# Edits to a minibinder against a phosphohexomutase domain

The target was an alpha-D-phosphohexomutase C-terminal domain-containing protein from Actinomycetota.

Target sequence: MTGELSVKMDPSDGVLAVDRLRSSPPETIAGRVVAKVEDFKDANLLRLWLDEVGGAGVRLQVRPSGTEPKVKLYGEAVDMETDTLQSLLSALAAIL

Starting binder sequence: DEEVFIYLYGHLDNPVMKKFALKNGFTESEYKNALSLIEKFVMGSGTESDLKKIINFAEKFAKYNKTIKEYYEKAKKLL

The predicted pose of the binder on its target:
């Protein structure tokens, strides 16, 4: 299952929001442990693994758009219902 | 190999590269579409046909940008 969500923000606000997430990642998102944070620094993308790292975990990714006034969120999880994945993306969006 | 697309997207999705694309024969729609194709690989859903289109798009930038050239060359190796 894959999902996406965009949050409207002025570009500078989006960069700052992702920088705050990078600097102070939460211990949990919607009750799921943040197992790892991976920063693709030169590519302006932050990846969070929920529950565990890898194929059995939940992969969330966040990127401020360089050309549009929004922050883009991506989710991927094996055997997860669409509504559940979208709620995780919404929970991530709420902390931006 | 997904990192190739993460970095390729990151180096192309900015105002300087958008302006370069528009000055070099791409429409705004073509630029946005090319980024959408790269994004499919970041999400894990890209196809070989998508990859060929990405490579053709990135080739124009690779002649003038060393970082994009690096990831363009890596993307070609995935065919």
């Amino acid at each position: 299952m894959t999902g996406e969500l965009s949050v409207k923000m002025d570009p500078s606000d989006g960069v700052l929001a992702v920088d705050r997430l990078r600097s102070s990642p939460p211990e949990t998102i919607a009750g799921r442990v943040v197992a790892k944070v991976e920063d693709f620094k030169d590519a302006n993308l932050l990846r969070l693994w929920l529950d565990e790292v890898g194929g059995a975990g939940v992969r969330l990714q966040v990127r401020p758009s360089g050309t549009e006034p929004k922050v883009k969120l991506y989710g991927e999880a094996v055997d997860m219902e669409t509504d559940t994945l979208q709620s995780l993306l919404s929970a991530l969006a709420a902390i931006l | 190999d997904e990192e190739v697309f993460i970095y390729l997207y990151g180096h192309l999705d900015n105002p300087v590269m958008k302006k370069f694309a528009l000055k070099n024969g791409f429409t705004e729609s073509e630029y946005k579409n090319a980024l959408s194709l790269i994004e499919k690989f970041v999400m894990g859903s890209g196809t070989e046909s998508d990859l060929k289109k990405i490579i053709n798009f990135a080739e124009k930038f690779a002649k003038y940008n060393k970082t994009i050239k690096e990831y363009y060359e890596k993307a070609k190796k995935l065919l």

All structures were modeled, so every effect on binding is a prediction rather than a measurement.

## Helix 1 and the contacts at target Thr67

The first step changed binder glutamate 3 to aspartate, aspartate 13 to asparagine and lysine 18 to arginine. For predicted binding, the combination was very harmful. In the starting design, Glu3 lay against target Phe40, Asp13 hydrogen-bonded to the target's Gly66 backbone and Thr67, and Lys18 also touched that threonine. The variant could not be placed reliably, so no single edit could be blamed.

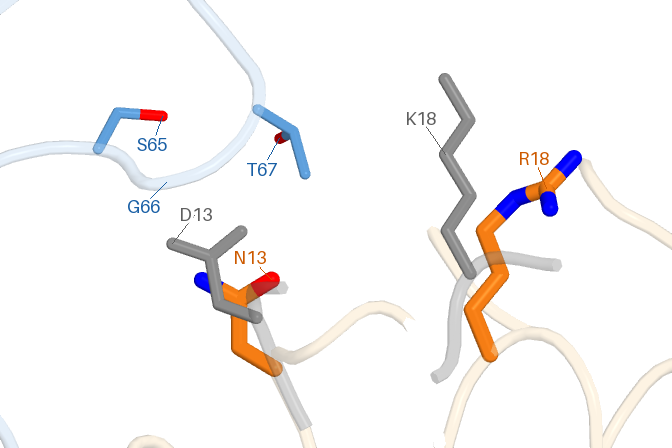
Binder aspartate 13 to asparagine and lysine 18 to arginine near target Ser65, Gly66 and Thr67, with old side chains gray, new ones orange and target residues blue. Only one of the repeated predictions is pictured each time, with dashes for its possible hydrogen bonds; the description keeps to bonds found in a majority of the models.

Once binder tyrosine 9 was changed to phenylalanine, histidine 11 to tryptophan and tyrosine 31 to isoleucine, expected affinity was much lower. Tyr9 had rested on target Arg63 and Tyr31 on target Thr67, while His11 grazed target Asp42. The edits removed two hydroxyls and added a bulky ring, but no dependable complex emerged to show which mattered.

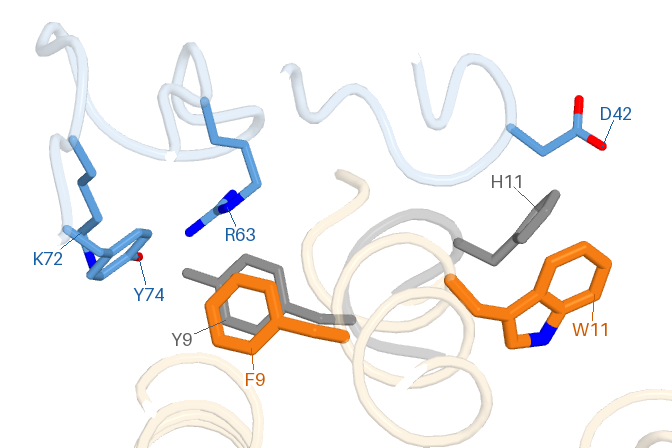
Binder tyrosine 9 to phenylalanine and histidine 11 to tryptophan, with target Asp42, Arg63, Lys72 and Tyr74.

With binder lysine 18 to proline and valine 42 to glutamate, predicted affinity fell, and the binding position became uncertain. Lys18 had contacted target Thr67, and the Val42 backbone had hydrogen-bonded to target Arg59. Proline may have disturbed helix 2, or the new charge may have fitted poorly on helix 3.

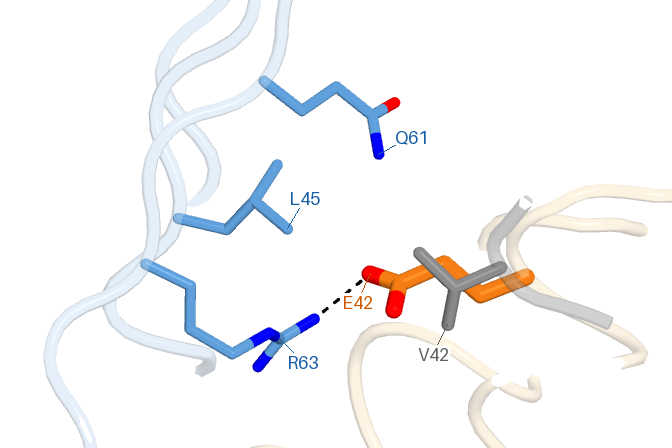
Binder valine 42 to glutamate, with target Leu45, Gln61 and Arg63.

## Helix 3 and the edges of the interface

The binder variant carrying methionine 43 to isoleucine showed essentially unchanged predicted binding. Like methionine, isoleucine lay against target Tyr74, and it also reached target Thr2. Either nonpolar side chain apparently served beside the aromatic ring, and the starting design remained the baseline.

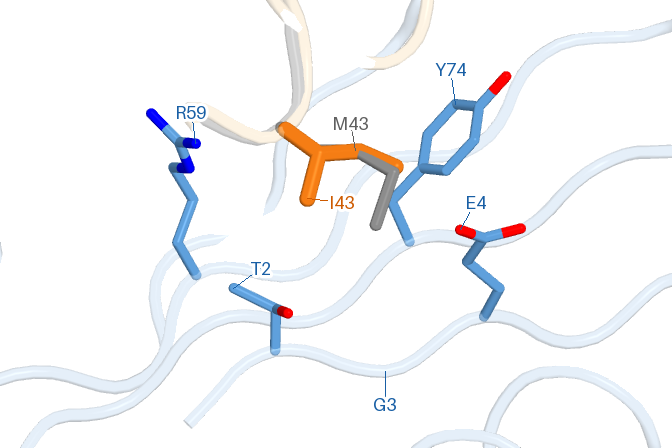
Binder methionine 43 to isoleucine, with target Thr2, Glu4, Arg59 and Tyr74.

Changing binder aspartate 1 to serine and proline 15 to lysine was beneficial for predicted binding. Position 1 had no persistent target contact in either form, and position 15 only brushed target Gly66 and Thr67 before and after. These contacts did not explain the gain. Both edits were carried forward as the new baseline.

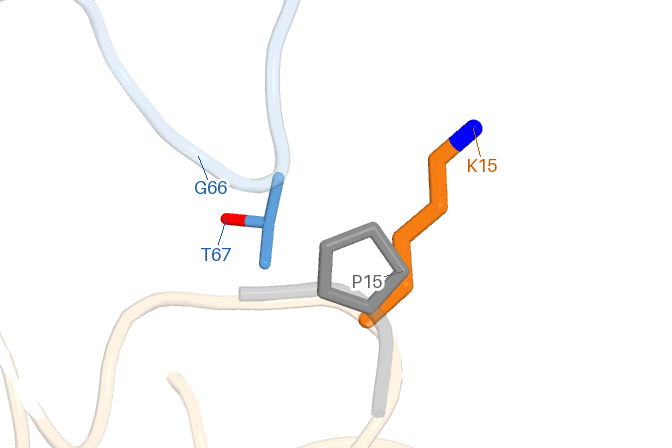
Binder proline 15 to lysine, with target Gly66 and Thr67.

Once binder glutamate 2 was changed to glutamine, expected affinity was about the same. The salt bridges from this helix 1 residue to target Arg47 and Arg59 became hydrogen bonds to the same pair. A neutral polar partner thus seemed sufficient, although the baseline kept Glu2.

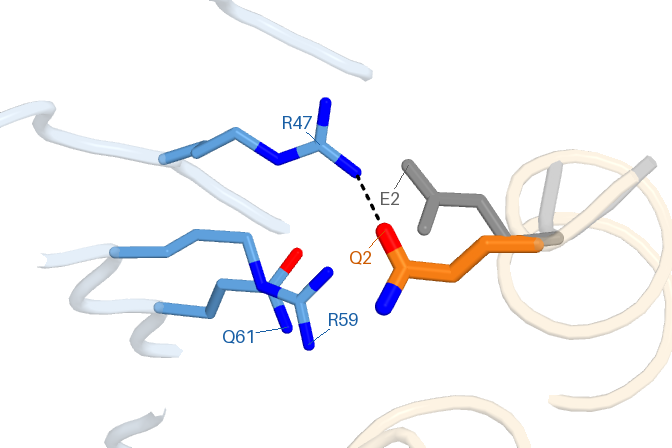
Binder glutamate 2 to glutamine, with target Arg47, Arg59 and Gln61.

## The target strands around Leu45, Arg63 and Tyr74

With binder isoleucine 6 to glutamate, tyrosine 9 to tryptophan and valine 42 to glutamine, predicted affinity dropped. Glu6 still touched target Leu45 but lost the contacts Ile6 had made with target Phe40 and Arg63. Trp9 lay against target Arg63 and Lys72, without tyrosine's hydrogen bond to the lysine. Gln42 bonded to target Arg63, giving up valine's packing on target Tyr74 and its backbone bonds to target Arg59 and Gln61.

Binder Glu2 also lost both salt bridges, and new polar contacts elsewhere evidently did not compensate. Placing a charge on a nonpolar patch was one plausible cost among several.

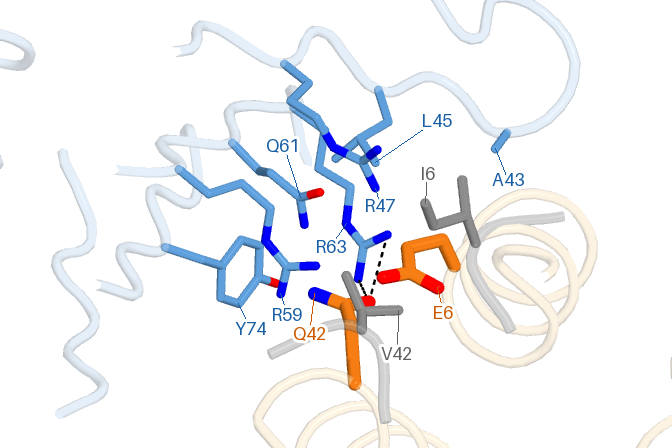
Binder isoleucine 6 to glutamate and valine 42 to glutamine, with target Leu45, Arg59, Gln61, Arg63 and Tyr74.

The binder variant combining valine 16 to lysine, phenylalanine 20 to leucine and methionine 43 to alanine showed better predicted binding. Positions 16 and 20, in helix 2, made no lasting target contact before or after. Ala43 preserved methionine's packing on target Glu4 and Tyr74 and its backbone bond to target Arg59, so a long side chain appeared unnecessary. Meanwhile, binder Asp13 gained a salt bridge to target Arg63 and a hydrogen bond to target Ser65. The binder may have settled differently, though no edit could be credited alone. All three entered the baseline.

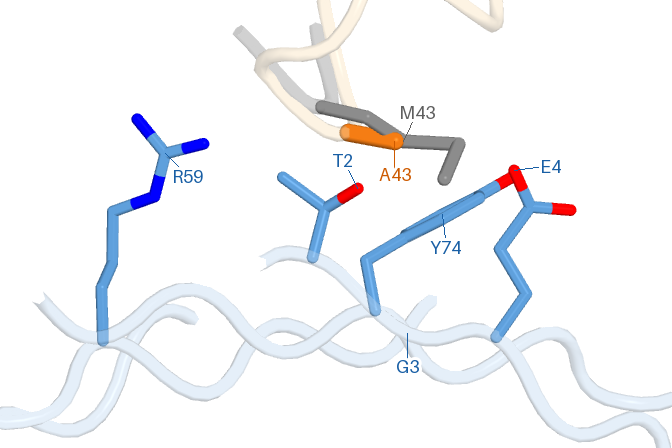
Binder methionine 43 to alanine, with target Thr2, Glu4, Arg59 and Tyr74.

Changing binder glutamate 2 to leucine and tyrosine 9 to arginine was highly detrimental to predicted binding, leaving no credible complex. Leucine could not replace the salt bridge to target Arg47, even with a hydrogen bond. Arginine put a positive charge where tyrosine had contacted target Arg63 and Lys72, which may have caused repulsion.

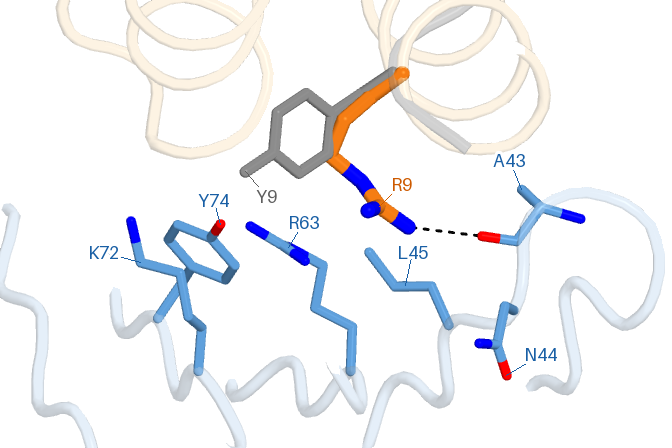
Binder tyrosine 9 to arginine, with target Leu45, Arg63, Lys72 and Tyr74.

Once binder isoleucine 6 was changed to valine, tyrosine 7 to histidine and aspartate 13 to asparagine, expected affinity was far lower. Ile6 had covered target Phe40 and Leu45, and Tyr7 target Phe40 and Ala43. Both replacements were smaller, and neutral asparagine could not retain the salt bridge to target Arg63. Either kind of loss might have contributed, but the variant's placement was too uncertain to tell.

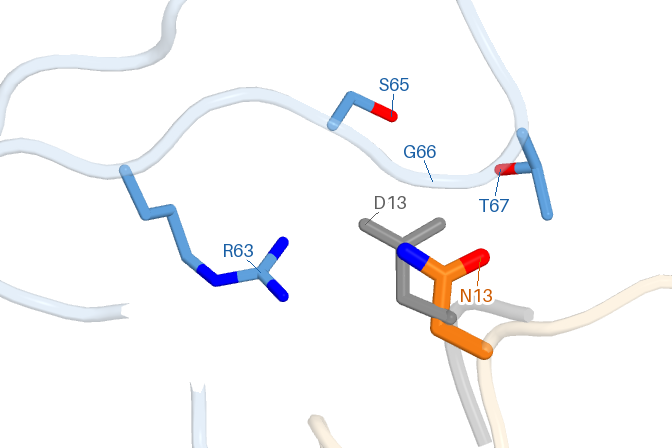
Binder aspartate 13 to asparagine, with the variant laid onto the baseline's pose beside target Arg63, Ser65, Gly66 and Thr67.

With binder isoleucine 6 to phenylalanine, glycine 10 to leucine and glutamate 39 to methionine, predicted affinity fell sharply, and no reliable arrangement was found. Larger side chains at positions 6 and 10 may have crowded helix 1 against the target near Phe40, Ala43 and Leu45. Methionine also lacked the carboxylate with which Glu39 had formed a salt bridge to target Lys72 and a hydrogen bond to target Tyr74.

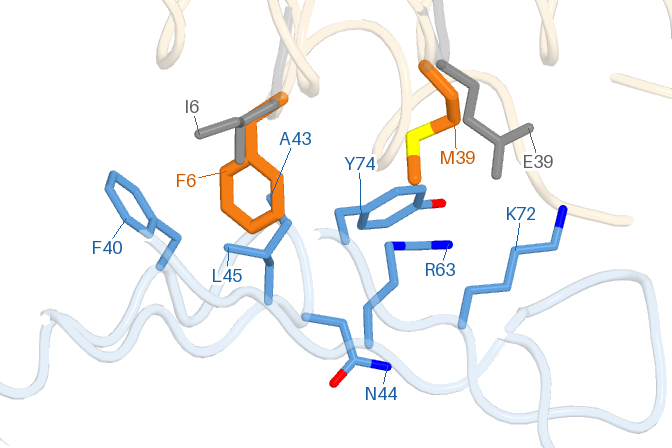
Binder isoleucine 6 to phenylalanine and glutamate 39 to methionine, with the variant laid onto the baseline's pose beside target Phe40, Leu45, Lys72 and Tyr74.

## The binder's loops and helix 1

The binder variant with phenylalanine 26 to alanine showed poorer predicted binding. Neither side chain held a contact with the target from this loop position. Nevertheless, binder Asp13 lost its links to target Arg63 and Ser65, while binder Ile6 and His11 each gained a hydrogen bond. The effect appeared indirect, perhaps because the ring supported the binder's own fold.

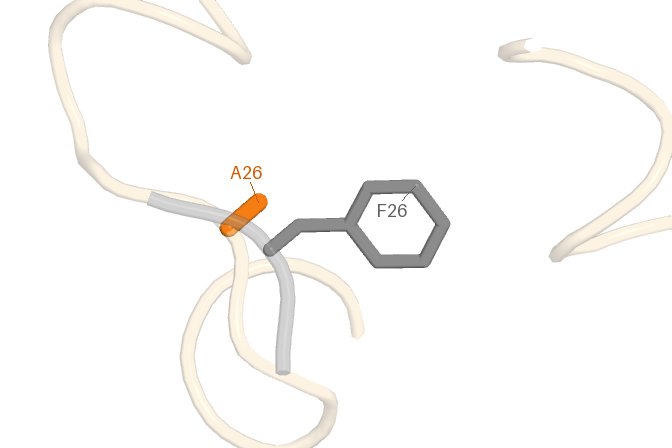
Binder phenylalanine 26 to alanine, with no target residue close enough to be drawn.

Changing binder isoleucine 6 to tryptophan and serine 45 to tyrosine was very harmful to predicted binding. Trp6 kept contact with target Phe40 and Leu45 and extended to target Arg47, whereas position 45 remained marginal near target Thr2. Despite some gains elsewhere, binder Glu3 and Tyr7 came away from target Phe40, and binder Asp13 stopped packing on target Arg63. The large indole may have displaced its neighbors, although its effect was not isolated.

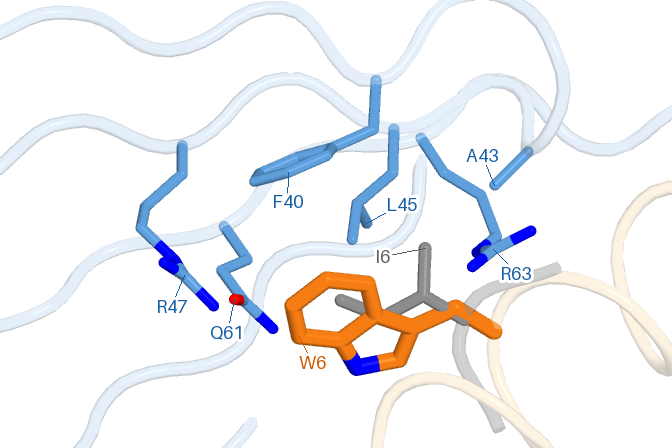
Binder isoleucine 6 to tryptophan, with target Phe40, Leu45, Arg47 and Arg63.

Once binder tyrosine 9 was changed to leucine, expected affinity was much higher. Leucine still lay against target Arg63 but gave up the hydrogen bond to target Lys72. Elsewhere, binder His11 bonded to the target's Asp42 backbone, binder Asp13 added a backbone-to-backbone bond with target Gly66, and binder Lys18 regained contact with target Thr67. A compact nonpolar side chain probably suited the arginine's aliphatic stem and let the surrounding residues seat better. This variant became the baseline.

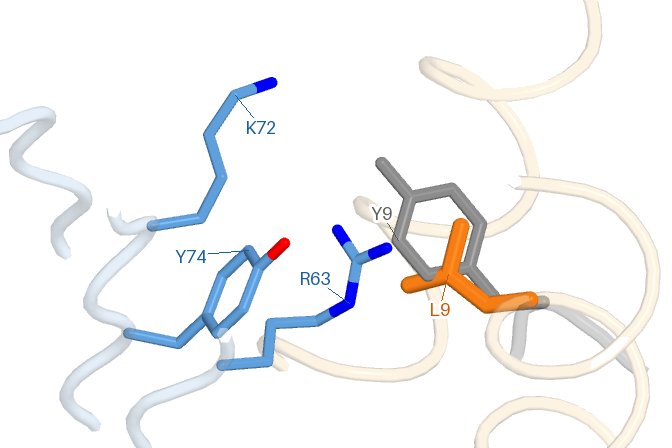
Binder tyrosine 9 to leucine, with target Arg63, Lys72 and Tyr74.

## The target loop from Ser65 to Glu68

With binder leucine 9 to valine and aspartate 13 to arginine, predicted affinity fell steeply, and the complex could not be modeled with confidence. Asp13 had paired with target Arg63 and hydrogen-bonded to target Ser65, Gly66 and Thr67. Arginine reversed that charge, while the shorter valine may have reached target Arg63 less well than leucine.

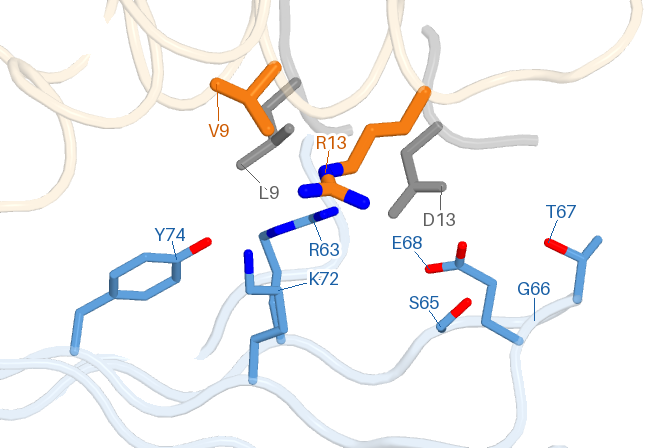
Binder aspartate 13 to arginine and leucine 9 to valine, with target Arg63, Ser65, Gly66 and Thr67.

The binder variant with isoleucine 6 to valine, leucine 9 to methionine and aspartate 13 to glycine showed much poorer predicted binding. Glycine removed the carboxylate that had linked target Arg63 to the adjoining loop, and the other edits altered side chains facing target Phe40, Leu45 and Arg63. Without a trustworthy structure, their contributions remained unresolved.

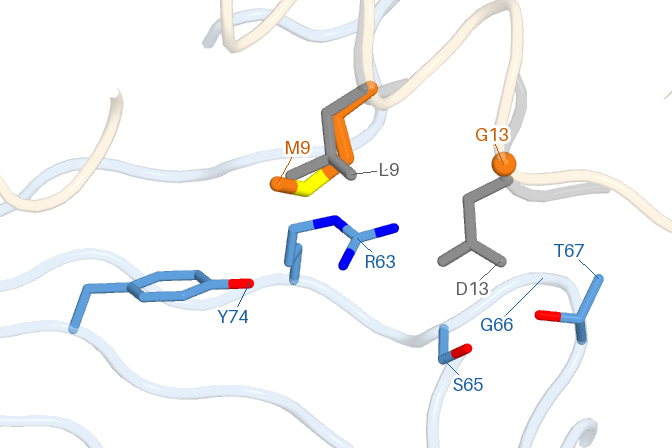
Binder aspartate 13 to glycine and leucine 9 to methionine, with the variant laid onto the baseline's pose beside target Arg63, Ser65, Gly66 and Thr67.

Changing binder tyrosine 7 to phenylalanine, aspartate 13 to glutamate and glycine 44 to tryptophan was strongly unfavorable for predicted binding. Phe7 kept tyrosine's contacts with target Phe40 and Ala43. Glu13 retained the salt bridge to target Arg63, but lost some backbone bonds to the target loop and approached the like-charged target Glu68. Trp44 spread across the target strands around Arg59, Tyr74 and Glu76, which glycine had hardly reached.

Binder Lys18 also left target Thr67, and binder Lys32 lost its salt bridge to target Glu68. The longer acid or the added ring may have shifted the binder at a cost that the extra contact could not offset.

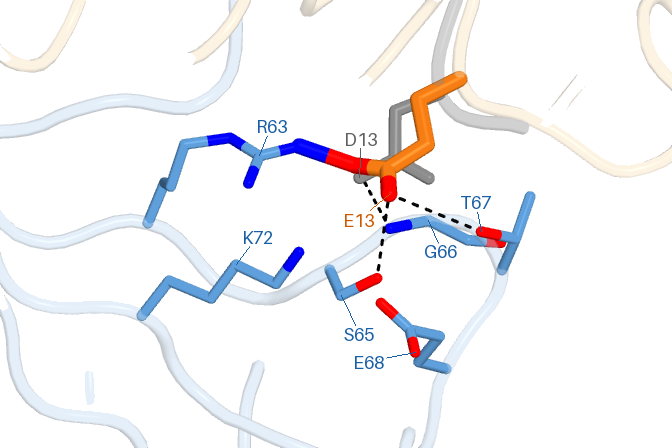
Binder aspartate 13 to glutamate, with target Arg63, Ser65, Gly66, Thr67 and Glu68.

Once binder glutamate 3 was changed to phenylalanine and aspartate 13 to histidine, expected affinity was far lower, with no well-defined binding position. Glu3 had only skimmed target Phe40 in this baseline. Losing the Asp13 salt bridge and hydrogen bonds therefore seemed the likelier cause, although a clash from the new phenylalanine was not excluded.

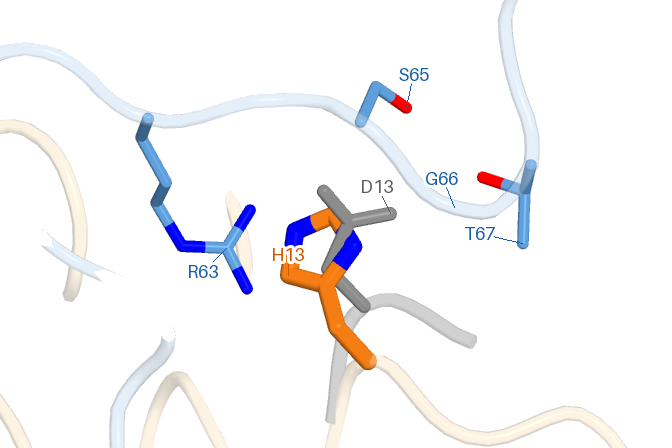
Binder aspartate 13 to histidine, with target Arg63, Ser65, Gly66 and Thr67.

## The rim at target Thr2

With binder serine 45 to glutamate, predicted affinity stayed roughly where it was. Glutamate kept serine's contact with target Thr2 and added a hydrogen bond to it, while binder Lys32 no longer sat close to the like-charged target Lys70. A bond at this peripheral loop position was probably worth little in competition with water. The edit was not retained.

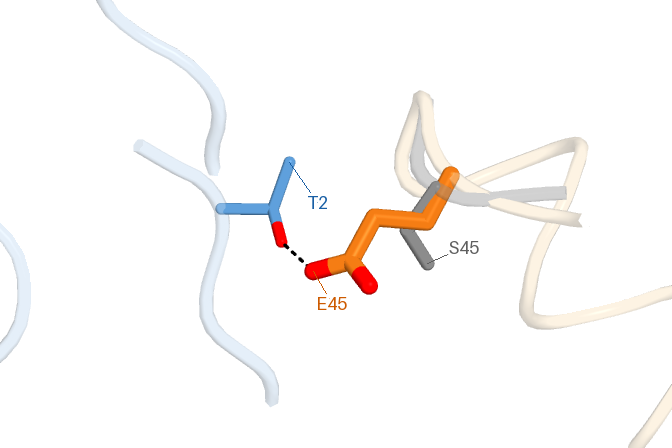
Binder serine 45 to glutamate, with target Thr2.

## What the predictions favored

The best design was the baseline established by tyrosine 9 to leucine. It also carried aspartate 1 to serine, proline 15 to lysine, valine 16 to lysine, phenylalanine 20 to leucine and methionine 43 to alanine. Its interface was modeled confidently, and its predicted binding was far better than that of the starting design.

Final binder sequence: SEEVFIYLLGHLDNKKMKKLALKNGFTESEYKNALSLIEKFVAGSGTESDLKKIINFAEKFAKYNKTIKEYYEKAKKLL

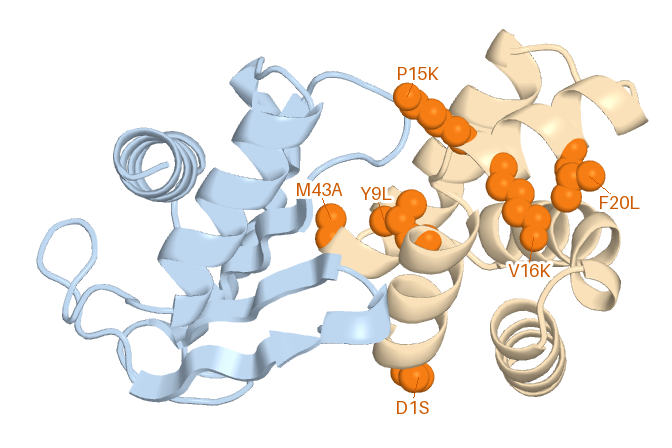
The whole final complex, with the target pale blue, the binder pale orange and side chains that differ from the start shown as orange spheres.

Along helix 1, the predictions favored medium-sized nonpolar side chains, with binder Ile6 on target Phe40 and Leu45 and binder Leu9 on target Arg63. Leucine at position 9 gave the only gain traced to a single edit. Binder Tyr7 supplied an aromatic contact to target Phe40 and Ala43, and position 2 accepted either glutamate or glutamine opposite target Arg47 and Arg59.

At binder position 13, they favored aspartate, a short acid able to engage both target Arg63 and the loop from Ser65 to Thr67. Every variant replacing it, or replacing Ile6, ranked lower, although each carried other edits. On helix 3, the preferred design paired binder Glu39 with target Arg63, Lys72 and Tyr74. Nonpolar binder Val42 and Ala43 lay against that tyrosine and hydrogen-bonded through their backbones to target Arg59, with Val42 also bonding to target Gln61.

The predictions disfavored trimming binder Phe26 to alanine, even though it lay outside the interface. With the caveat that these edits were tested only in combination, they also argued against bulky additions at binder positions 6, 10 and 44, a charge at position 6, and a positive charge at position 9 or 13 facing target Arg63.